# Reading an Antibody Interface on a Ferredoxin

Our target is a ferredoxin from Streptomyces, a small iron-sulfur electron carrier. The site consists mostly of loops, which present exposed backbone, hydrophobic side chains and some acidic residues.

Target sequence: MSGRPDADRDTSAAAPESGAGTQTWRVRVDATACMGTGICAGVAPGRFRVRDGVSHPTDEFVPPTQQVVDAAESCPLEAISVTHRDTGARIAPEE

The binder is an antibody Fv, with its heavy and light chains each numbered sequentially.

Starting design: VH: QVQLVQSGAEVKKPGASVKVSCKAFGYTFTMFHIHWVRQAPGQGLEWVGWINPGIGLTNYAQKFQGRVTMTRDTSISTAYMELSRLRSDDTAVYYCARRRFGEAAFAIWGQGTMVTVSS VL: DIQMTQSPSSVSASVGDRVTIACRASESVRIWVNWYQQRPGKAPQLLIYAASNLESGVPSRFSGSGSGTDFTLTINSLQPEDFATYYCQQVSRYPLTFGGGTKLEIK

This is the structural model for those sequences.
């Protein structure tokens, strides 16, 4: 495994291509369901920010990250969805 | 101190509309949804819907869709609920409510507004 | 819609008694049940959120438990101020729904 550049995009110039941080998950918040509780920002620090009473992901595309799954599972109204970027398959929340 | 203060009681005839106000104090109005909950005399609590005052988005219980309109005026930190085509079974106390940060529960309630619909 | 069924609809009890109020959801709501107390002529007041978390300022004689579909509110050592109506509420799915209420009366 070699080093990689700083990347926060799907076209990251992360030079050292390894098992780190491919941003293969898509994080979305449904504003019509979200009550802006702030639970997600507490569960996944740095991944969500509450603005104008709505939760927003800091980045739409993220590496596979357990804290993001935990945030989606902890949302009362299930306003957070986590899907596989390429296939659209649901990763969180589970039923 | 965080507080919600509602407009006074209303008496209406069937077929009319009513608009209830809820003025917010002691917090940034745009940061929290305002929920509306009603209670008919001697009955339980019924959720009507919410408004996000920051972006104006609403979510109504399907039972009220088409008859309820929720609005706000951010310059005076006030939310409104208007219910049209009133019927006698719309007679109720109407509450506005807000949650605390980190909770999905109504920690703060207005004092309630009695709406009486009678012929 | 998720129905929340409370039982009993009323209960008579004495100061010092222990009272348990049940709330059953028609489908799983995970932990997303809140409990409110309402005195006559007053707005509801939050007691318990997310099944078991005591709201700030609420006496420790109140407790909540449950997950999925079955939830309880317990009041240990009833005090005179506890005679009121109690409501459960689910906040897992729209529309948000309340139980029918349990009136707690002095015996």
């Amino acid at each position: 495994m070699s080093g990689r550049p700083d990347a926060d995009r799907d076209t990251s110039a992360a030079a050292p291509e390894s098992g780190a941080g491919t941003q293969t998950w898509r994080v979305r918040v449904d504003a019509t369901a979200c009550m802006g509780t702030g639970i997600c920002a507490g569960v996944a620090p740095g991944r969500f920010r509450v603005r104008d009473g709505v939760s927003h992901p800091t980045d739409e595309f993220v590496p596979p990250t357990q804290q993001v799954v935990d945030a989606a599972e902890s949302c009362p109204l299930e306003a957070i969805s986590v899907t596989h970027r390429d296939t659209g398959a649901r990763i969180a929340p589970e039923e | 101190q965080v507080q919600l203060v509602q407009s006074g009681a209303e008496v209406k005839k069937p077929g009319a509309s009513v608009k209830v106000s809820c003025k917010a104090f002691g917090y940034t109005f745009t940061m929290f949804h305002i929920h509306w909950v009603r209670q008919a005399p001697g009955q339980g609590l019924e959720w009507v819907g919410w408004i996000n005052p920051g972006i104006g988005l609403t979510n109504y219980a399907q039972k009220f869709q088409g008859r309820v309109t929720m609005t706000r005026d951010t310059s005076i930190s006030t939310a409104y609920m208007e219910l049209s085509r009133l019927r006698s079974d719309d007679t109720a106390v109407y509450y506005c409510a807000r949650r605390r940060f980190g909770e999905a529960a109504f920690a703060i309630w207005g004092q309630g507004t009695m709406v009486t619909v009678s012929s | 819609d998720i129905q929340m069924t409370q039982s009993p609809s009323s209960v008579s009890a004495s100061v010092g008694d222990r009272v348990t109020i049940a709330c059953r959801a028609s489908e799983s709501v995970r932990i997303w049940v809140n409990w409110y107390q309402q005195r006559p002529g007053k707005a509801p007041q939050l007691l318990i959120y997310a099944a078991s978390n005591l709201e700030s300022g609420v006496p420790s004689r109140f407790s909540g438990s449950g997950s999925g579909t079955d939830f309880t509110l317990t009041i240990n050592s009833l005090q005179p101020e506890d005679f009121a109506t109690y409501y459960c509420q689910q906040v897992s799915r729209y529309p948000l729904t309340f139980g029918g209420g349990t009136k707690l009366e002095i015996k």

Every structure and binding effect here comes from computation, with nothing measured. Each round mutates the working design, the best so far, and is judged against it.

## 1. Light Arg93Lys

Light Arg93, in CDR-L3, only grazes target Leu77. Does the Arg93Lys variant retain less affinity than the working design?

Result: Yes, it is predicted to retain far less, and we set it aside. The variant cannot be placed reliably on the target. Both side chains are positive, so arginine's shape may matter, but its faint contact does not explain the loss.

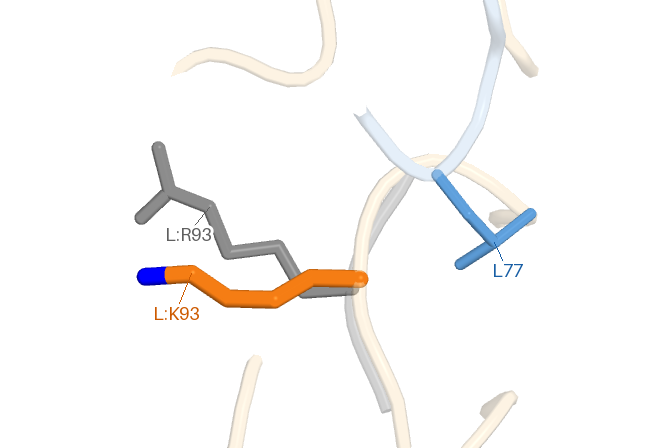
Light Arg93Lys is overlaid on the earlier pose beside target Leu77, with the old side chain gray, the new orange and the target blue. Dashes in these pictures mark polar contacts in a single prediction; some don't hold up in repeat predictions, and the text doesn't count them.

## 2. Heavy Ala104Asn

Heavy Ala104, in CDR-H3, rests against target Pro76. How would asparagine change the binder's engagement?

Result: It weakens predicted engagement, so alanine stays. No dependable binding geometry emerges. A larger, polar side chain probably fits poorly against the proline ring.

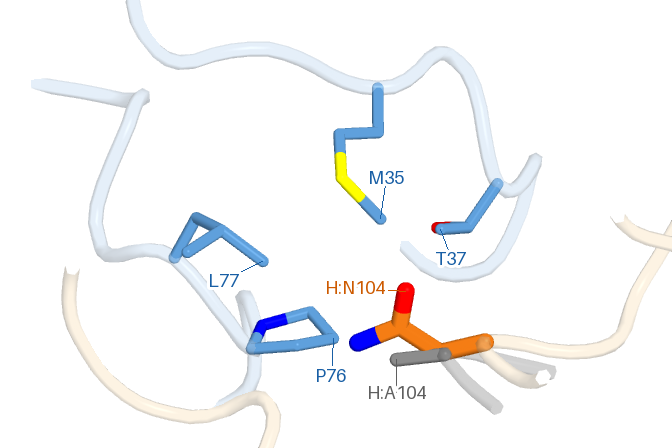
Heavy Ala104Asn is shown with target Met35, Thr37, Pro76 and Leu77.

## 3. Light Arg30Glu

Light Arg30, in CDR-L1, hydrogen-bonds to the backbone of target Glu73, Cys75 and Pro76 and forms a salt bridge with Glu78. Would glutamate likely compromise the hold?

Result: Yes, the predicted hold suffers badly, and arginine stays. The variant's placement is uncertain. Glutamate cannot donate those hydrogen bonds and probably repels target Glu78.

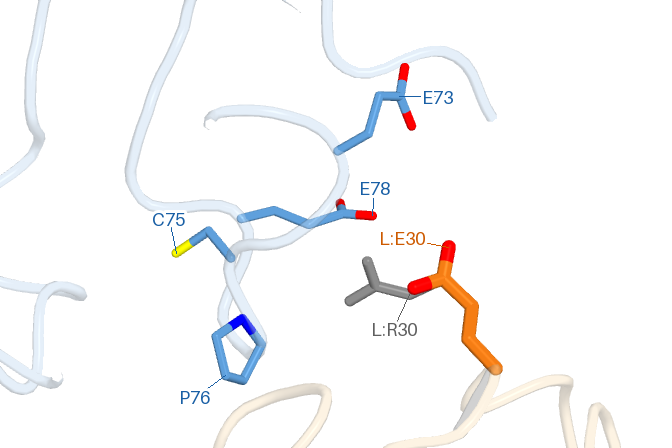
Light Arg30Glu is overlaid on the earlier pose with target Glu73, Cys75, Pro76 and Glu78.

## 4. Light Tyr94Leu

Light Tyr94, in CDR-L3, lies against target Ala33 and Leu77 and hydrogen-bonds to the Ala33 backbone. What is your call on leucine: keep, cut or indifferent?

Result: Keep; predicted binding improves greatly, and this becomes the working design. Leucine retains only the Leu77 contact, while heavy Trp50 trades target Thr32 for Ala33, Met35 and Leu77. Heavy Asn59 loses its bond to target Thr32, and light Trp32 leaves target Ser74. The more hydrophobic seat for heavy Trp50 may help in this particular design, though contacts alone do not explain so large a gain.

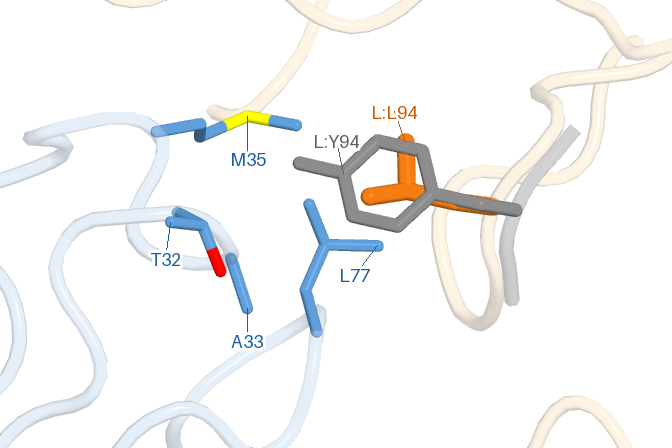
Light Tyr94Leu is shown with target Thr32, Ala33, Met35 and Leu77.

## 5. Heavy Asn59Leu

Heavy Asn59, in CDR-H2, now merely brushes target Thr32. If we swap in leucine, does the binder hold on any differently?

Result: Yes, its modelled hold loosens, so asparagine stays. Leucine makes the same faint contact, leaving the cause unclear, though it does remove the option of a side-chain hydrogen bond.

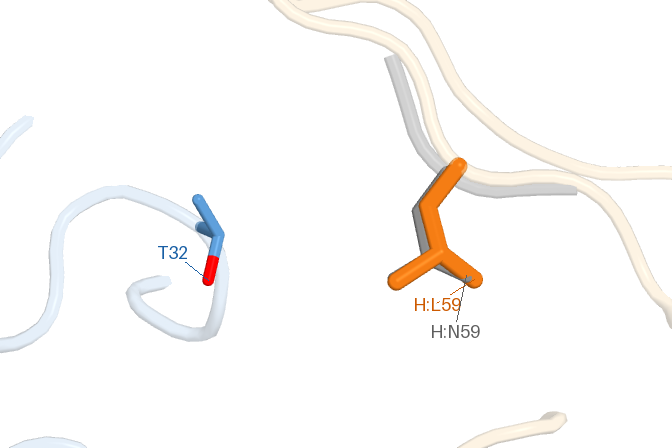
Heavy Asn59Leu appears beside target Thr32.

## 6. Heavy Met31Tyr and His33Ile

In CDR-H1, heavy Met31 skims target Val50, Asp52 and Gly53, while heavy His33 hydrogen-bonds to the target Cys34 backbone and leans on Met35. Does a variant with Met31Tyr and His33Ile retain less affinity?

Result: Yes, far less by prediction, and neither mutation is kept. The complex has no trustworthy arrangement. Tyrosine's bulk or isoleucine's branching could be disruptive, but we cannot separate their effects.

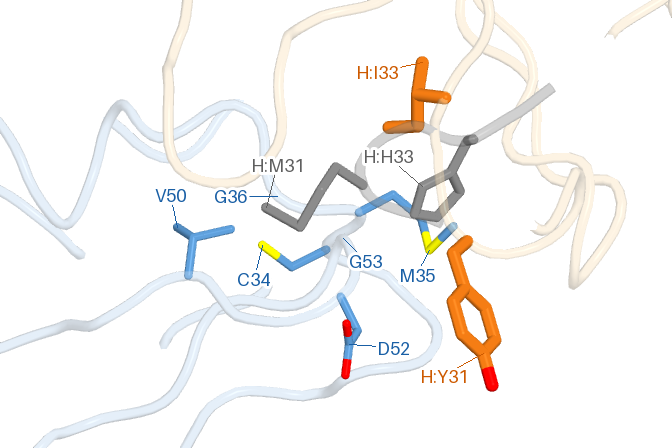
Heavy Met31Tyr and His33Ile appear with target Cys34, Met35, Val50, Asp52 and Gly53.

## 7. Heavy Arg99Lys

Heavy Arg99, in CDR-H3, lies along target Met35, Gly36 and Thr37, hydrogen-bonding to the Met35 and Gly36 backbone. How would lysine change engagement?

Result: It weakens computed engagement and is dropped. Lysine preserves the packing but loses the hydrogen bonds. It probably pays the cost of partly burying a charge without their compensation.

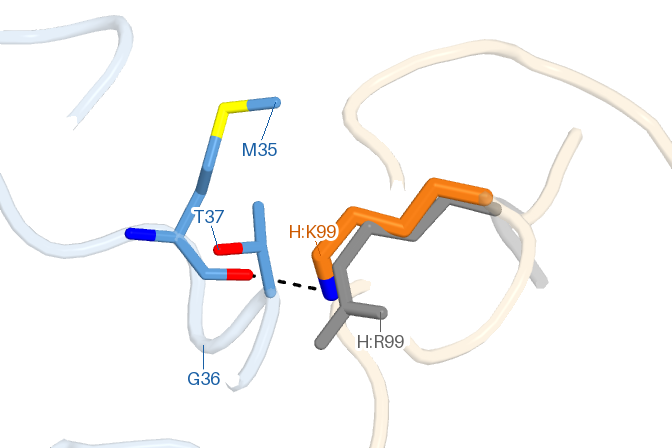
Heavy Arg99Lys is shown with target Met35, Gly36 and Thr37.

## 8. Heavy Met31Asp and Ile55Leu

Heavy Met31 sits at the fringe of target Val50, Asp52 and Gly53, and heavy Ile55, in CDR-H2, just reaches target Ala31, Asp52 and Val54. Would Met31Asp with Ile55Leu likely compromise the hold?

Result: Unlikely; the predicted hold tightens, and both join the working design. Heavy Leu55 settles against target Asp52 and Val54, while heavy Asp31 only grazes target Gly53. Nearby, heavy Asn59 regains its bond to target Thr32 and heavy Gly102 loses its bond to target Thr37, amid other packing shifts. Leucine's shape may fit better, but neither mutation can take the credit alone.

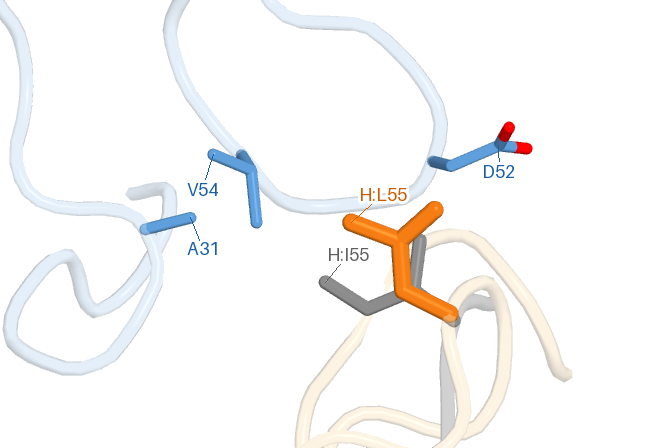
Heavy Ile55Leu appears with target Ala31, Asp52 and Val54.

## 9. Light Leu96Phe

Light Leu96, in CDR-L3, makes marginal contact with target Leu77. Is phenylalanine a keep, a cut or a matter of indifference?

Result: Cut; predicted binding worsens. The ring reaches target Met35 and Leu77, and heavy Gly102 regains its backbone bond, while heavy Asn59 loses its bond to target Thr32. The added bulk may strain its neighbours, so more contact need not mean a better fit.

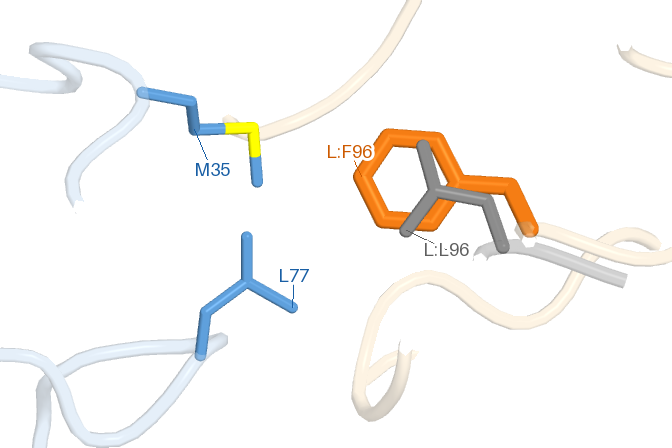
Light Leu96Phe is shown with target Met35 and Leu77.

## 10. Light Leu94Tyr

Light Leu94 rests on target Leu77. If we swap tyrosine back in, does the binder hold on any differently?

Result: Not really; the predicted hold is about the same, and leucine stays. Tyrosine recovers its bond to target Ala33, and heavy Trp50 returns to target Thr32. Heavy Gly102 also regains its backbone bond, perhaps compensating. Leucine's earlier advantage appears to depend on the surrounding sequence.

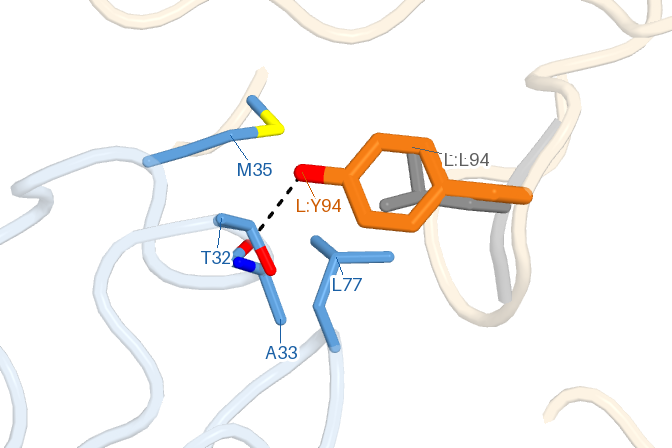
Light Leu94Tyr appears with target Thr32, Ala33, Met35 and Leu77.

## 11. Heavy Arg99Ile

Heavy Arg99 still hydrogen-bonds to the backbone of target Met35 and Gly36 and lies against Thr37. Does the Arg99Ile variant retain less affinity?

Result: No, it is predicted to hold more, and it becomes the working design. Isoleucine keeps the Thr37 contact without the hydrogen bonds. Heavy Phe101 now settles onto target Thr37, Gly38 and Val50, although heavy Leu55, Asn59 and Ala104 give up some contact. Compare lysine, which also loses the bonds but remains charged: an uncharged side chain is probably easier to bury here and may leave room for the neighbouring ring.

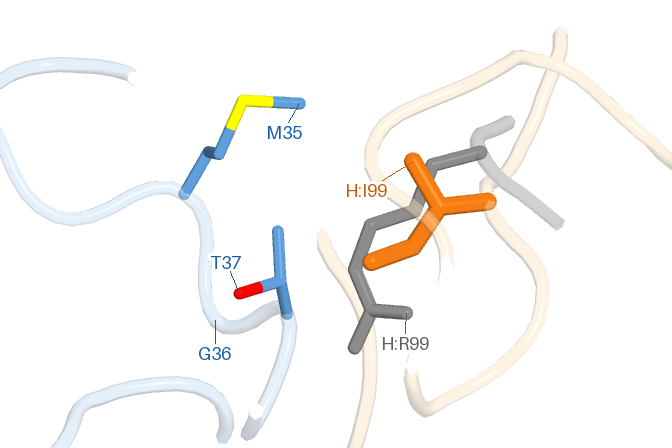
Heavy Arg99Ile is shown with target Met35, Gly36 and Thr37.

## 12. Heavy Trp50Val and Gly102Trp

Heavy Trp50, in CDR-H2, covers target Ala33, Met35 and Leu77. Heavy Gly102, in CDR-H3, again bonds backbone to backbone with target Thr37. How would Trp50Val with Gly102Trp change engagement?

Result: The pair weakens predicted engagement and is dropped. Heavy Trp102 keeps the backbone bond and reaches target Gly38, Ile39 and Gly42, but heavy Val50 makes no lasting contact. Heavy His33 switches its bond from target Cys34 to Gly53. Losing the original tryptophan's broad face may outweigh the new packing, though either mutation could be responsible.

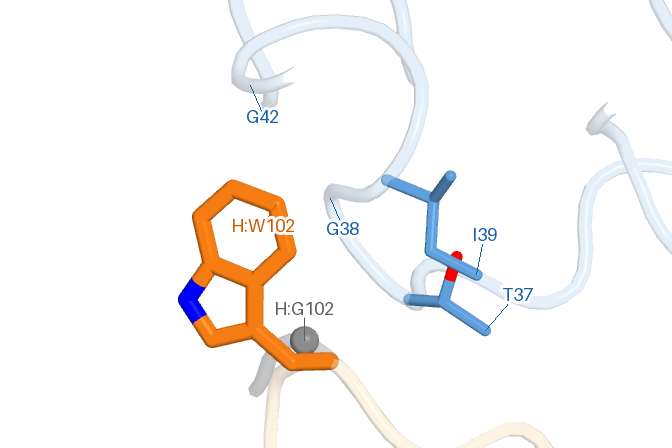
Heavy Gly102Trp appears with target Thr37, Gly38, Ile39 and Gly42.

## 13. Heavy His33Asn

Heavy His33 bonds to the target Cys34 backbone and presses against Met35. Would asparagine likely compromise the hold?

Result: Unlikely; the modelled hold stays about the same, and histidine remains. Asparagine only brushes target Cys34, Met35 and Gly53, while heavy Asn59 regains its bond to target Thr32. That exchange may make a compact polar replacement tolerable.

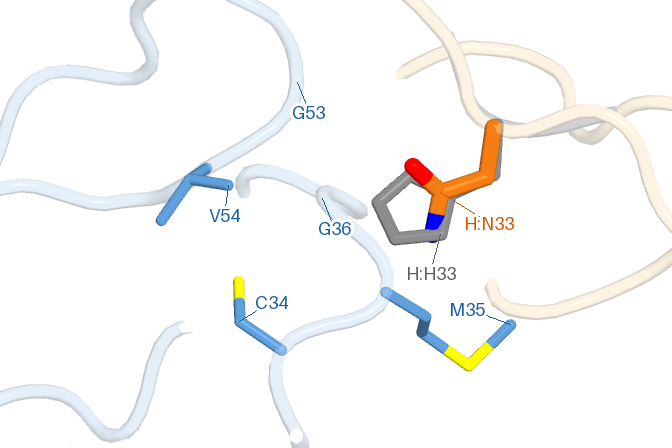
Heavy His33Asn is shown with target Cys34, Met35, Gly36, Gly53 and Val54.

## 14. Heavy Asn52Ala and light Leu94Ile

Heavy Asn52, in CDR-H2, hydrogen-bonds to the target Asp52 backbone, and light Leu94 meets target Leu77. What is your call on Asn52Ala with Leu94Ile: keep, cut or indifferent?

Result: Indifferent; predicted binding is essentially flat, so neither is carried forward. Alanine loses steady contact, while isoleucine still meets target Leu77. Heavy Asn59 bonds to target Thr32 and heavy Ala104 reaches target Met35, possibly offsetting the lost bond.

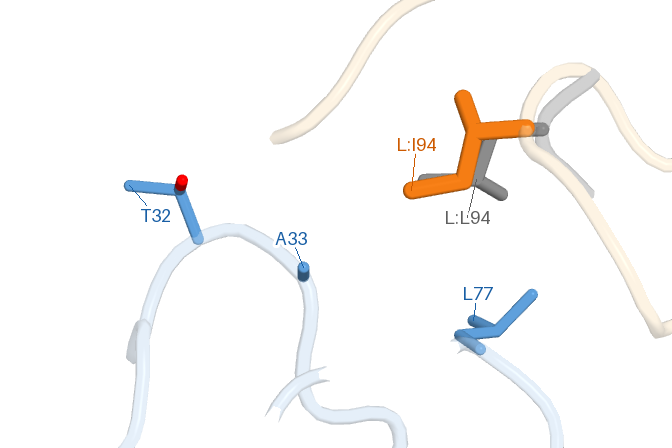
Light Leu94Ile appears with target Thr32, Ala33 and Leu77.

## 15. Heavy Asp31Thr

Heavy Asp31 lightly skims target Asp52 and Gly53. If we swap in threonine, does the binder hold on any differently?

Result: Not really; the computed hold is much as before, and aspartate stays. Threonine skims the same residues, suggesting that the negative charge matters little at this edge.

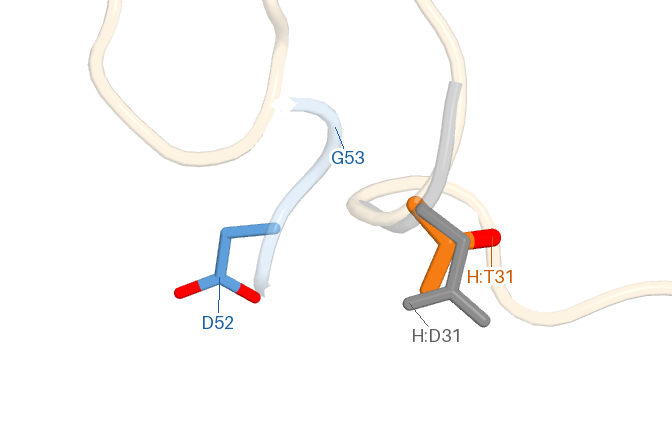
Heavy Asp31Thr is shown with target Asp52 and Gly53.

## 16. Heavy Phe101Leu

Heavy Phe101, in CDR-H3, lies across target Thr37, Gly38 and Val50. Does the Phe101Leu variant retain less affinity?

Result: No, it is expected to retain about the same, and phenylalanine stays. Leucine makes only glancing contact with target Gly36, Thr37 and Gly38. The ring seems dispensable, for reasons the contacts do not reveal.

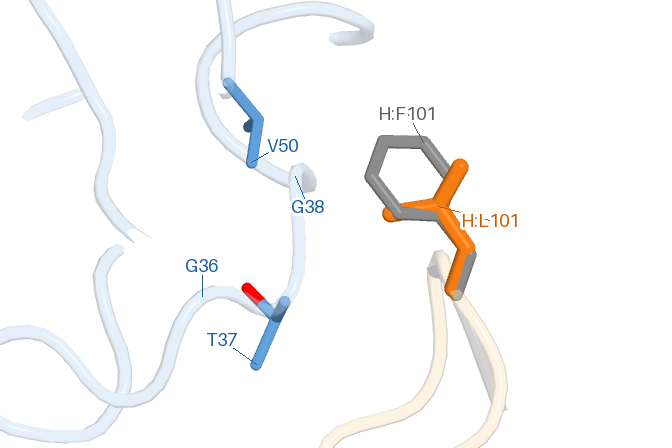
Heavy Phe101Leu appears with target Gly36, Thr37, Gly38 and Val50.

## 17. Light Leu94Tyr

Light Leu94 still contacts target Leu77, now in a design carrying heavy Ile99. How would tyrosine change engagement here?

Result: It leaves predicted engagement about unchanged, and leucine stays. Tyrosine again bonds to target Ala33, and heavy Trp50 exchanges its hydrophobic partners for target Thr32. Heavy Asn59 bonds to that threonine, and heavy His35 meets target Met35. The two arrangements seem comparably good in this setting.

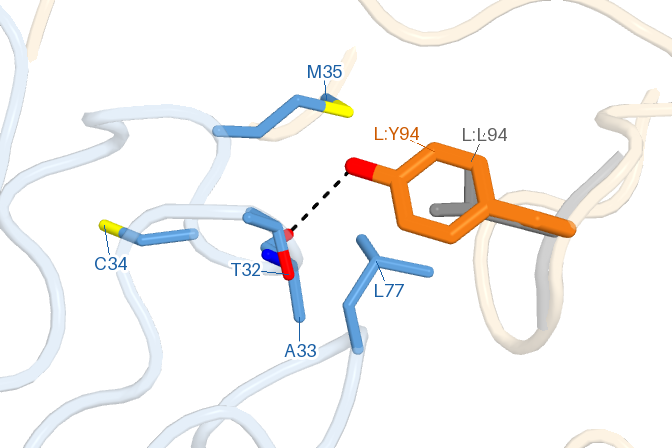
Light Leu94Tyr is shown with target Thr32, Ala33, Cys34, Met35 and Leu77.

## What does this target want?

The best design overall carries light Tyr94Leu and heavy Met31Asp, Ile55Leu and Arg99Ile. It is predicted to bind far better than the start, with a confidently modelled interface.

Final design: VH: QVQLVQSGAEVKKPGASVKVSCKAFGYTFTDFHIHWVRQAPGQGLEWVGWINPGLGLTNYAQKFQGRVTMTRDTSISTAYMELSRLRSDDTAVYYCARIRFGEAAFAIWGQGTMVTVSS VL: DIQMTQSPSSVSASVGDRVTIACRASESVRIWVNWYQQRPGKAPQLLIYAASNLESGVPSRFSGSGSGTDFTLTINSLQPEDFATYYCQQVSRLPLTFGGGTKLEIK

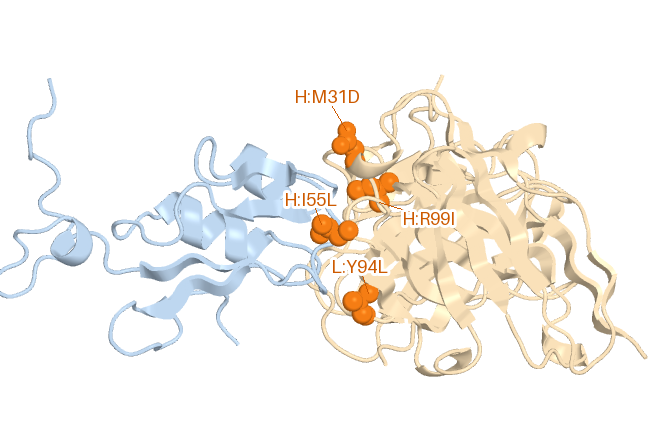
The whole final complex shows the target in pale blue, the binder in pale orange and side chains that differ from the start as orange spheres.

Around target Pro76 and Glu78, the predictions favor a positive hydrogen-bond donor, arginine, at light 30 and a small nonpolar residue at heavy 104, with light Trp32 alongside. They also favor arginine at light 93, despite its slight contact.

Over target Ala33, Met35 and Leu77, the favored design places the broad ring of heavy Trp50 and a hydrophobic residue at light 94. Leucine serves throughout, although tyrosine matches it in later designs. Heavy 33 accepts histidine or asparagine beside target Cys34. At target Thr37, the predictions prefer uncharged isoleucine at heavy 99, accompanied by the backbone bond of heavy Gly102 and either phenylalanine or leucine at heavy 101. Heavy Leu55 is favored together with aspartate or threonine at heavy 31.

The predictions argue against a negative charge at light 30, lysine at light 93 or heavy 99, leucine at heavy 59, and added bulk at heavy 104 or light 96. They also disfavor pairing heavy Tyr31 with Ile33, or heavy Val50 with Trp102.